Designing an antibody Fv against ribosomal protein uL24

The target is large ribosomal subunit protein uL24 from Wolbachia pipientis wMel: MSAKIKSGDDVIVLTGKDKGKIGKVIKVIARDAKKKVIVSGVNVHKRHTKPKAGSSGGILNKELAIDISNVATLDPKYKTPTRVGFKVIDGRKVRFAKVSGEVID

Our starting antibody Fv is: VH: QVQLQQSGPRLVRPSQTLSLTCAISGDSITSKTVFWSWIRQSPSRGLEWLGRTFYRSKWKNDYAVSVKSRITVNPDTSRNQFTLQLNSVTPEDTALYYCARELVLLSLKPGSYIDYWGQGTLVTVSS VL: QSALTQPASVSGSPGQSITISCTGTSSDVGEILSVNWYQQHPDKAPKVLLYEDNKRPSGVSSRFSGSKSGNTASLTISGLQAEDQADYHCSSLTSKYLVVFGGGTKLTVL

Modelled complex:
Amino acid sequence: MSAKIKSGDDVIVLTGKDKGKIGKVIKVIARDAKKKVIVSGVNVHKRHTKPKAGSSGGILNKELAIDISNVATLDPKYKTPTRVGFKVIDGRKVRFAKVSGEVID
Amino acid sequence: QVQLQQSGPRLVRPSQTLSLTCAISGDSITSKTVFWSWIRQSPSRGLEWLGRTFYRSKWKNDYAVSVKSRITVNPDTSRNQFTLQLNSVTPEDTALYYCARELVLLSLKPGSYIDYWGQGTLVTVSS
Amino acid sequence: QSALTQPASVSGSPGQSITISCTGTSSDVGEILSVNWYQQHPDKAPKVLLYEDNKRPSGVSSRFSGSKSGNTASLTISGLQAEDQADYHCSSLTSKYLVVFGGGTKLTVL
Repeated sequence: MSAKIKSGDDVIVLTGKDKGKIGKVIKVIARDAKKKVIVSGVNVHKRHTKPKAGSSGGILNKELAIDISNVATLDPKYKTPTRVGFKVIDGRKVRFAKVSGEVID
Repeated sequence: QVQLQQSGPRLVRPSQTLSLTCAISGDSITSKTVFWSWIRQSPSRGLEWLGRTFYRSKWKNDYAVSVKSRITVNPDTSRNQFTLQLNSVTPEDTALYYCARELVLLSLKPGSYIDYWGQGTLVTVSS
Repeated sequence: QSALTQPASVSGSPGQSITISCTGTSSDVGEILSVNWYQQHPDKAPKVLLYEDNKRPSGVSSRFSGSKSGNTASLTISGLQAEDQADYHCSSLTSKYLVVFGGGTKLTVL
């Protein structure tokens, strides 16, 4: 029903070569049993662009998807990993960071 | 190698302000992975965390409930130092005061621990 | 406010194992919160032994181990040595992200 991580959220990488990096969620990919996210500045790989008529191609840096379990929401106050909760304010369900208690939405 | 060097007066009169300084070497006071804290120790109360200052896009503070009305912890970025000010002291504020670095955990299990302590300053509050 | 309860003293003989408890409420010492342990010799600042319940910093002997169950954290010192005679403090990060300490435990090595 309600997503805990959405496009535009600030997240921090918990594991792997990018552990400790902070970035904004570019895209959430929800397929079958496996959720992934693309995060700005995270899991960056070189990608060769193919030559086209009038263009020679080149090399671009591109963020590749990572497992959503490898990131956490960034707490607005402390900028640390936080679990996300939900509460009702003025009849609307909003997300909040459990570490600081601050609303994310 | 991080070192925390304390300075400040050791005798303070009741009702005055206790003021201590902690100079940081081997790290930046604006480091995004740490908090900068004051802790005190007395025989009657043991170790007592007082509060912290930290930089996350701007300067922020947290203070222990027991002292929140009297405490200020201020950074001095140009000198790479932070200070403790505790107003309206009484003899119950007599203690060994430490500055400290809290290392913040990169984990969904919230946490921090103190990995470096200053040398300690025994402050006596007495007439 | 005393958020964390430790025994005032414990003792053991060289070579034995001893355990020091640290008990609080679920908001102070719950499964989702970290407990740290500090060793303090006389006239010295405390020094971290364990963080995040049971993790050892570099340079800390494997004789020191930690566990947590319910609202009680435990520090275990195996193969007790004379140099282990010190004060031991637990701490936790409360649900409000504030630090609290236990009352401390004096360990005597007999």

H: and L: mark the antibody's heavy and light chains, each numbered sequentially, and unprefixed residues belong to the target. All structures and changes in binding are computational predictions, unconfirmed by measurement.

The site includes the target's loop residues P76 to P81, R83 and V99, along with I12, L14, K19 and G20. At the start, H:F35, H:F54, H:R56, H:D62 and L:Y97 gather around target Y78, while CDR-H3 reaches across to target L14, P81 and V99. Each step mutates the parent sequence, meaning the best design so far.

Q: Are H:S107->T, H:K109->E and L:D28->E together predicted to enhance affinity, reduce it or leave it unchanged?

A: They are predicted to enhance it slightly, and all three enter the parent sequence. In CDR-H3, H:K109 has no stable partner, whereas glutamate forms a salt bridge with target R83. H:107 only grazes target P81 either way, and L:28 in CDR-L1 makes no lasting contact. Elsewhere, H:F54 and H:K60 settle against target K77, and H:K60 adds a hydrogen bond to the P76 backbone, while H:V104 leaves target T80 and H:L108 leaves target L14 and A72. The charge pairing is a plausible cause, but this step cannot isolate it.

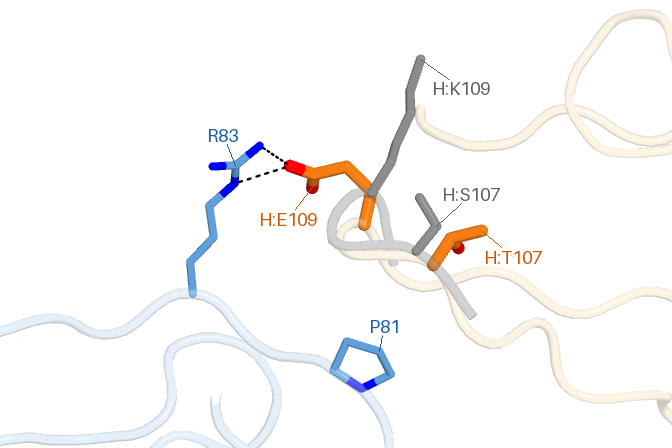
H:S107->T and H:K109->E beside target P81 and R83, with old side chains gray, new ones orange and target residues blue. Dashes in these pictures mark polar contacts in a single prediction; only those that persist from model to model count as bonds in the text.

Q: Are H:F54->L, H:K60->I and H:E109->N tolerated without loss of predicted affinity?

A: No, predicted affinity falls sharply, and we keep the parent. There, H:F54 in CDR-H2 lies against target K77 and Y78, H:K60 hydrogen-bonds to the target backbone at P76 and K77, and H:E109 pairs with target R83. The variant removes a ring and two charges at once and cannot be placed reliably, so we cannot divide the blame.

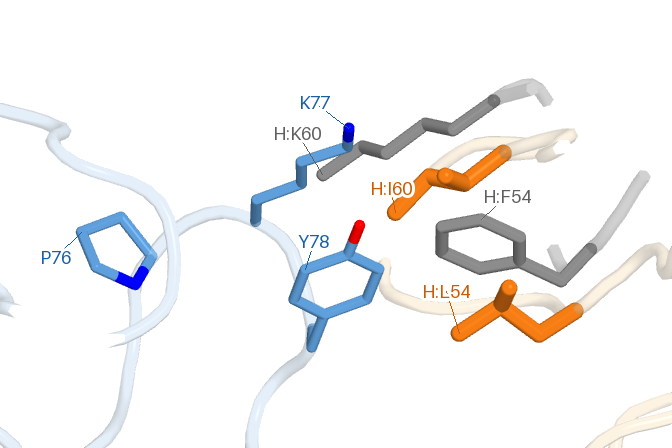
H:K60->I and H:F54->L with target P76, K77 and Y78.

Q: Relative to the parent sequence, is H:K32->E modelled as a tighter or a looser binder?

A: Neither; predicted affinity is about the same, and the parent stays. The CDR-H1 lysine has no regular contact. Glutamate forms a salt bridge with target K79, which also gains a hydrogen bond from H:S57. Perhaps the cost of taking these polar groups out of water cancels the benefit.

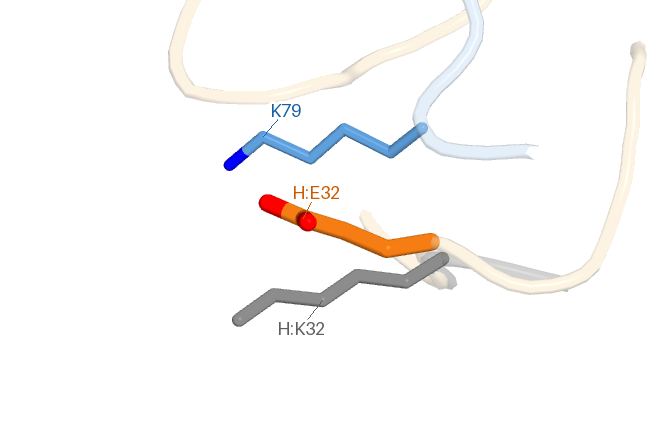
H:K32->E with target K79.

Q: How would you categorise the prediction for H:S57->V: affinity-enhancing, reducing or neutral?

A: Roughly neutral, so serine stays. Both side chains merely brush target K79 from CDR-H2, which may be why exchanging a hydroxyl for a branched hydrocarbon matters little. H:L108 regains contact with target L14, without evident benefit.

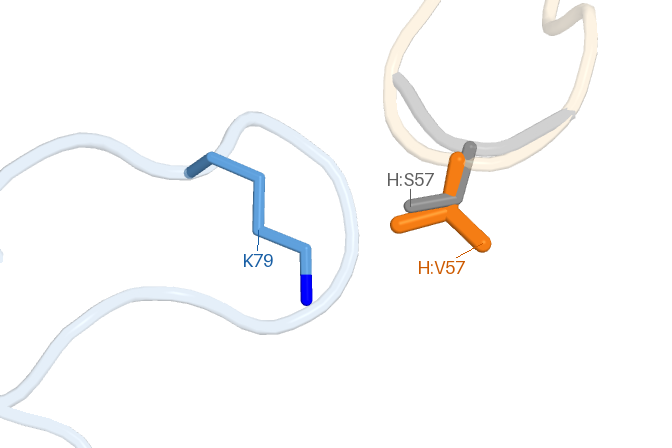
H:S57->V with target K79.

Q: Is H:L106->I tolerated without loss of computed affinity?

A: Yes, computed affinity even improves, and this becomes the parent sequence. Leucine at this CDR-H3 position touches target I12 and P81. Isoleucine keeps both and adds target L14, K19 and G20. The two are the same size, but isoleucine branches nearer the backbone, a shape that seems to fit this largely nonpolar patch better.

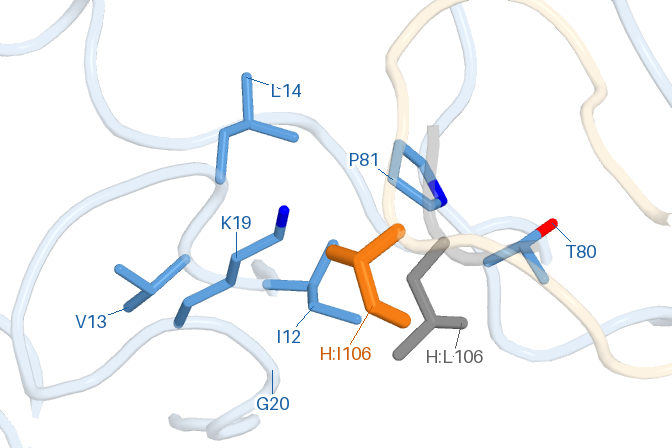
H:L106->I among target I12, L14, K19, G20 and P81.

Q: Should we expect H:K60->H to bind more tightly or more loosely than the parent?

A: It is predicted to bind far more loosely and is dropped. Histidine touches target K77 and E102 but lacks lysine's hydrogen bonds to the P76 and K77 backbone. The antibody shifts: H:F35 and H:F54 come off target Y78, and H:R56 loses its bond to that residue's backbone. New contacts, including a salt bridge from H:K58 to target E102, apparently do not compensate.

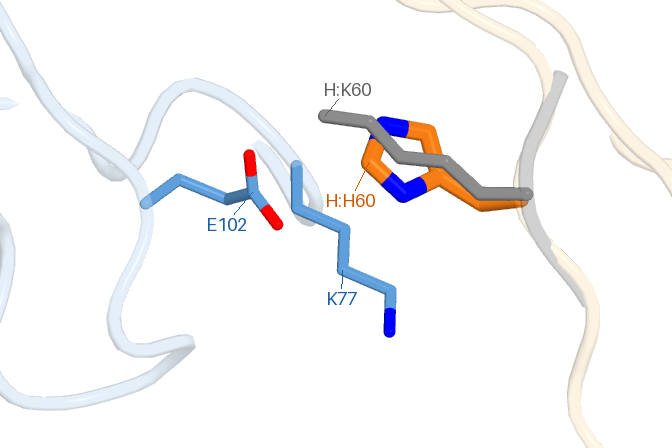
H:K60->H with target K77 and E102, the old binder overlaid on the new pose.

Q: Is H:K60->L predicted to be affinity-enhancing, reducing or neutral?

A: Probably reducing, though the prediction leaves some doubt, and lysine stays. Leucine still rests against target K77, but its side chain cannot donate hydrogen bonds to the target backbone. H:F54 also loses touch with K77.

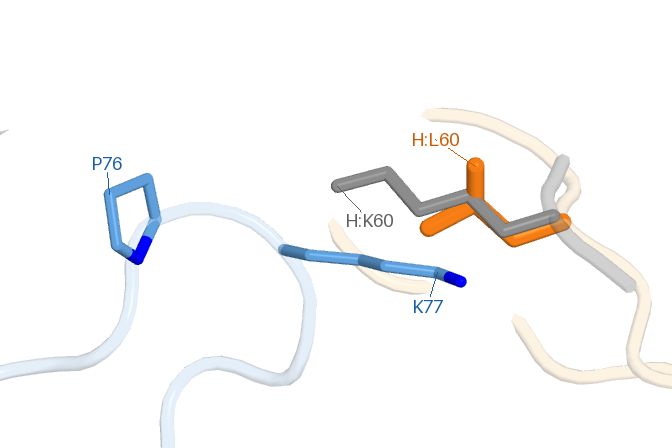
H:K60->L with target P76 and K77.

Q: Is H:K60->I on its own tolerated in the model?

A: No, predicted affinity drops, and the parent stands. Isoleucine likewise touches target K77 without the backbone bonds, and H:F54 again leaves K77, although H:V104 regains target T80. These substitutions suggest that lysine's value lies in an amino group on a chain long enough to reach the backbone carbonyls.

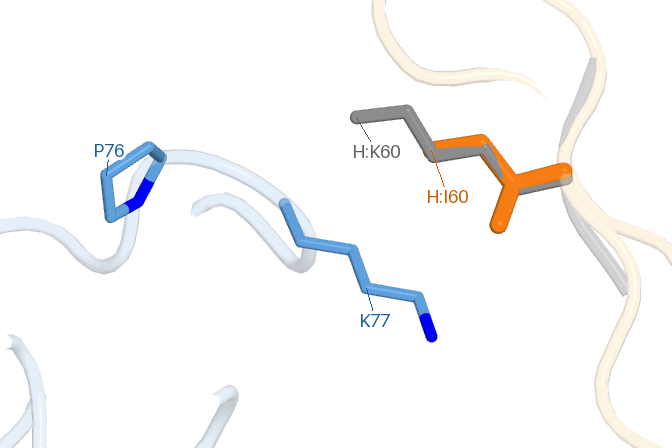
H:K60->I with target P76 and K77.

Q: Is H:F54->I computed to be a tighter or a looser binder than the parent sequence?

A: Far looser by prediction, so it is discarded. Phenylalanine covers target K77 and Y78, whereas the isoleucine variant has no dependable placement to inspect. A flat ring may fit against these residues in a way a branched chain cannot.

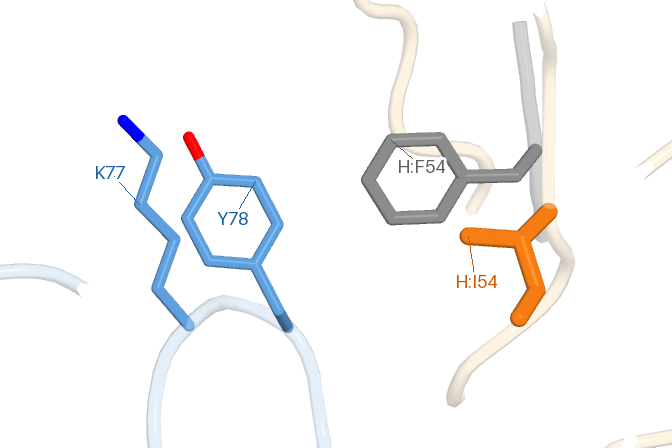
H:F54->I with target K77 and Y78.

Q: Do H:K60->D, H:E109->W and L:Y97->W together enhance, reduce or preserve modelled affinity?

A: Modelled affinity is reduced, and none is kept. Aspartate trades lysine's backbone bonds for a salt bridge with target K77. H:W109 leans on target R83 but cannot pair with its charge. In CDR-L3, L:W97 still touches target Y78 and T80, but loses tyrosine's hydrogen bond to T80 and contact with V99. H:L108 gains target P81 and T82. Each mutation gives up a polar interaction, and any could contribute.

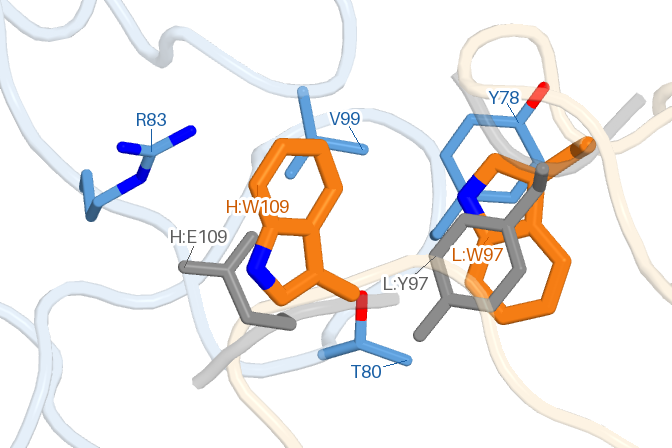
L:Y97->W and H:E109->W with target Y78, T80, R83 and V99.

Q: Can the parent take H:T33->I, H:I106->L and H:S112->N without losing predicted affinity?

A: No, predicted affinity declines, and the parent remains. H:33 in CDR-H1 and H:112 in CDR-H3 have no persistent target contact before or after. Restoring leucine at H:106 gives up target L14, K19 and G20, a likely cost given the earlier single mutation. The other mutations may matter too, and the contacts of H:F54 and H:K60 around target K77 also thin out.

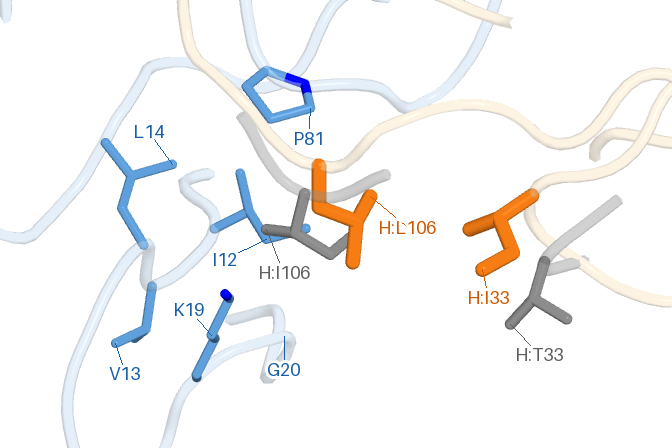
H:I106->L and H:T33->I, with target I12, L14, K19, G20 and P81.

Q: With H:K60->I, H:L108->G and L:K96->D, is predicted binding tighter or looser?

A: Predicted binding is far looser, and we set the variant aside. In the parent, H:K60 bonds to the target backbone, H:L108 rests on target R83, and L:K96 in CDR-L3 shares a backbone hydrogen bond with target Y78. No trustworthy complex emerges afterwards. H:K60->I is unfavourable alone, but the shares of the other two are unknown.

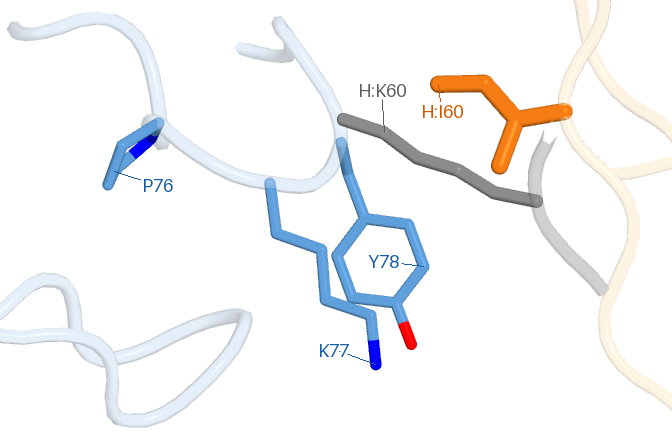
H:K60->I with target P76, K77 and Y78.

Q: Which prediction fits H:F54->M: affinity-enhancing, reducing or neutral?

A: A large predicted reduction, so phenylalanine stays. Flexible methionine replaces the ring lying against target K77 and Y78, and the antibody's position becomes uncertain. As with isoleucine, hydrophobicity alone seems insufficient.

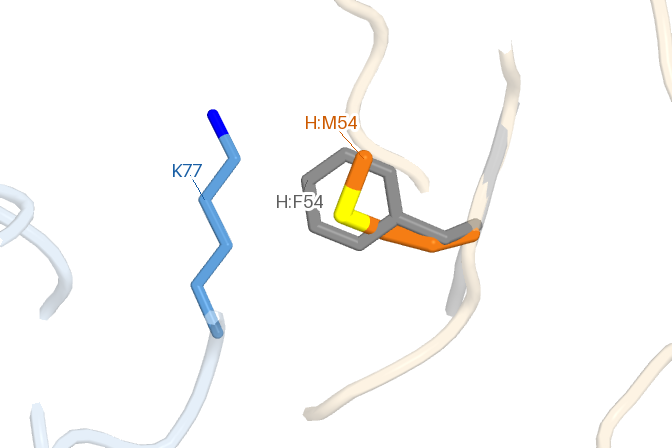
H:F54->M with target K77, the old binder overlaid on the new pose.

Q: Is L:T94->L tolerated without loss of predicted affinity?

A: Yes, predicted affinity even improves slightly, and the mutation is kept. Neither the polar threonine nor the larger, nonpolar leucine engages the target consistently from this CDR-L3 position, so the contacts do not explain the gain.

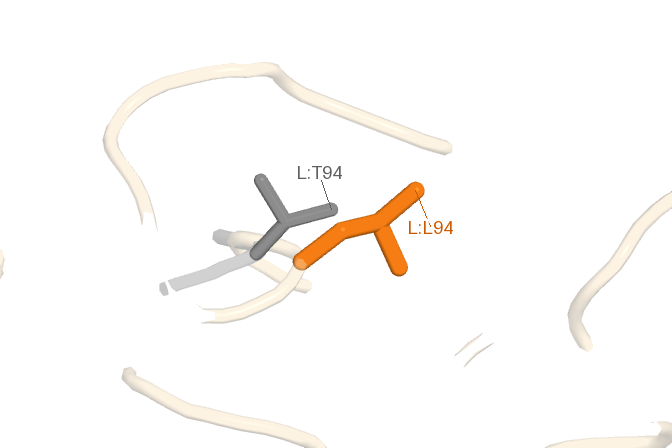
L:T94->L, with no target residue near enough to be drawn.

The best design carries H:L106->I, H:S107->T, H:K109->E, L:D28->E and L:T94->L. It has a confidently modelled interface and is predicted to bind far better than the start: VH: QVQLQQSGPRLVRPSQTLSLTCAISGDSITSKTVFWSWIRQSPSRGLEWLGRTFYRSKWKNDYAVSVKSRITVNPDTSRNQFTLQLNSVTPEDTALYYCARELVLITLEPGSYIDYWGQGTLVTVSS VL: QSALTQPASVSGSPGQSITISCTGTSSEVGEILSVNWYQQHPDKAPKVLLYEDNKRPSGVSSRFSGSKSGNTASLTISGLQAEDQADYHCSSLLSKYLVVFGGGTKLTVL

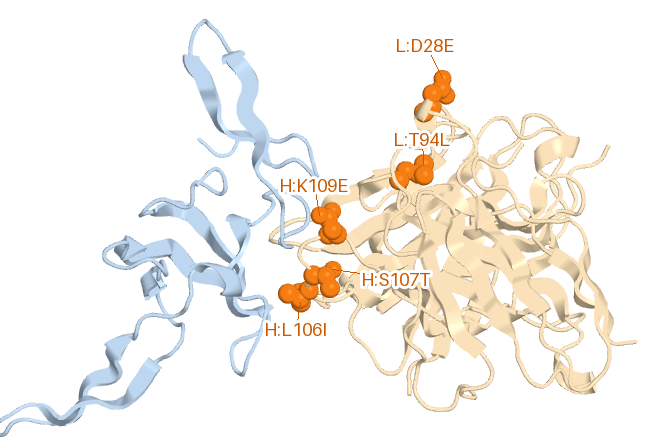
The whole final complex, with the target pale blue, the binder pale orange and side chains changed from the start as orange spheres.

What does this target want from a binder? The predictions favour a close grip on target K77 and Y78, with phenylalanine's ring at H:54 and lysine's long hydrogen-bond donor at H:60. H:F35, H:R56, H:D62 and L:Y97 complete that grip, though none is tested alone. In CDR-H3 they favour isoleucine at H:106 against the patch around target I12, L14 and P81 and, less certainly, an acidic H:109 facing target R83.

They disfavour non-aromatic replacements at H:54 and any exchange at H:60 that gives up the backbone hydrogen bonds. Nor do they reward every new contact: an added salt bridge to target K79 brings no clear predicted gain.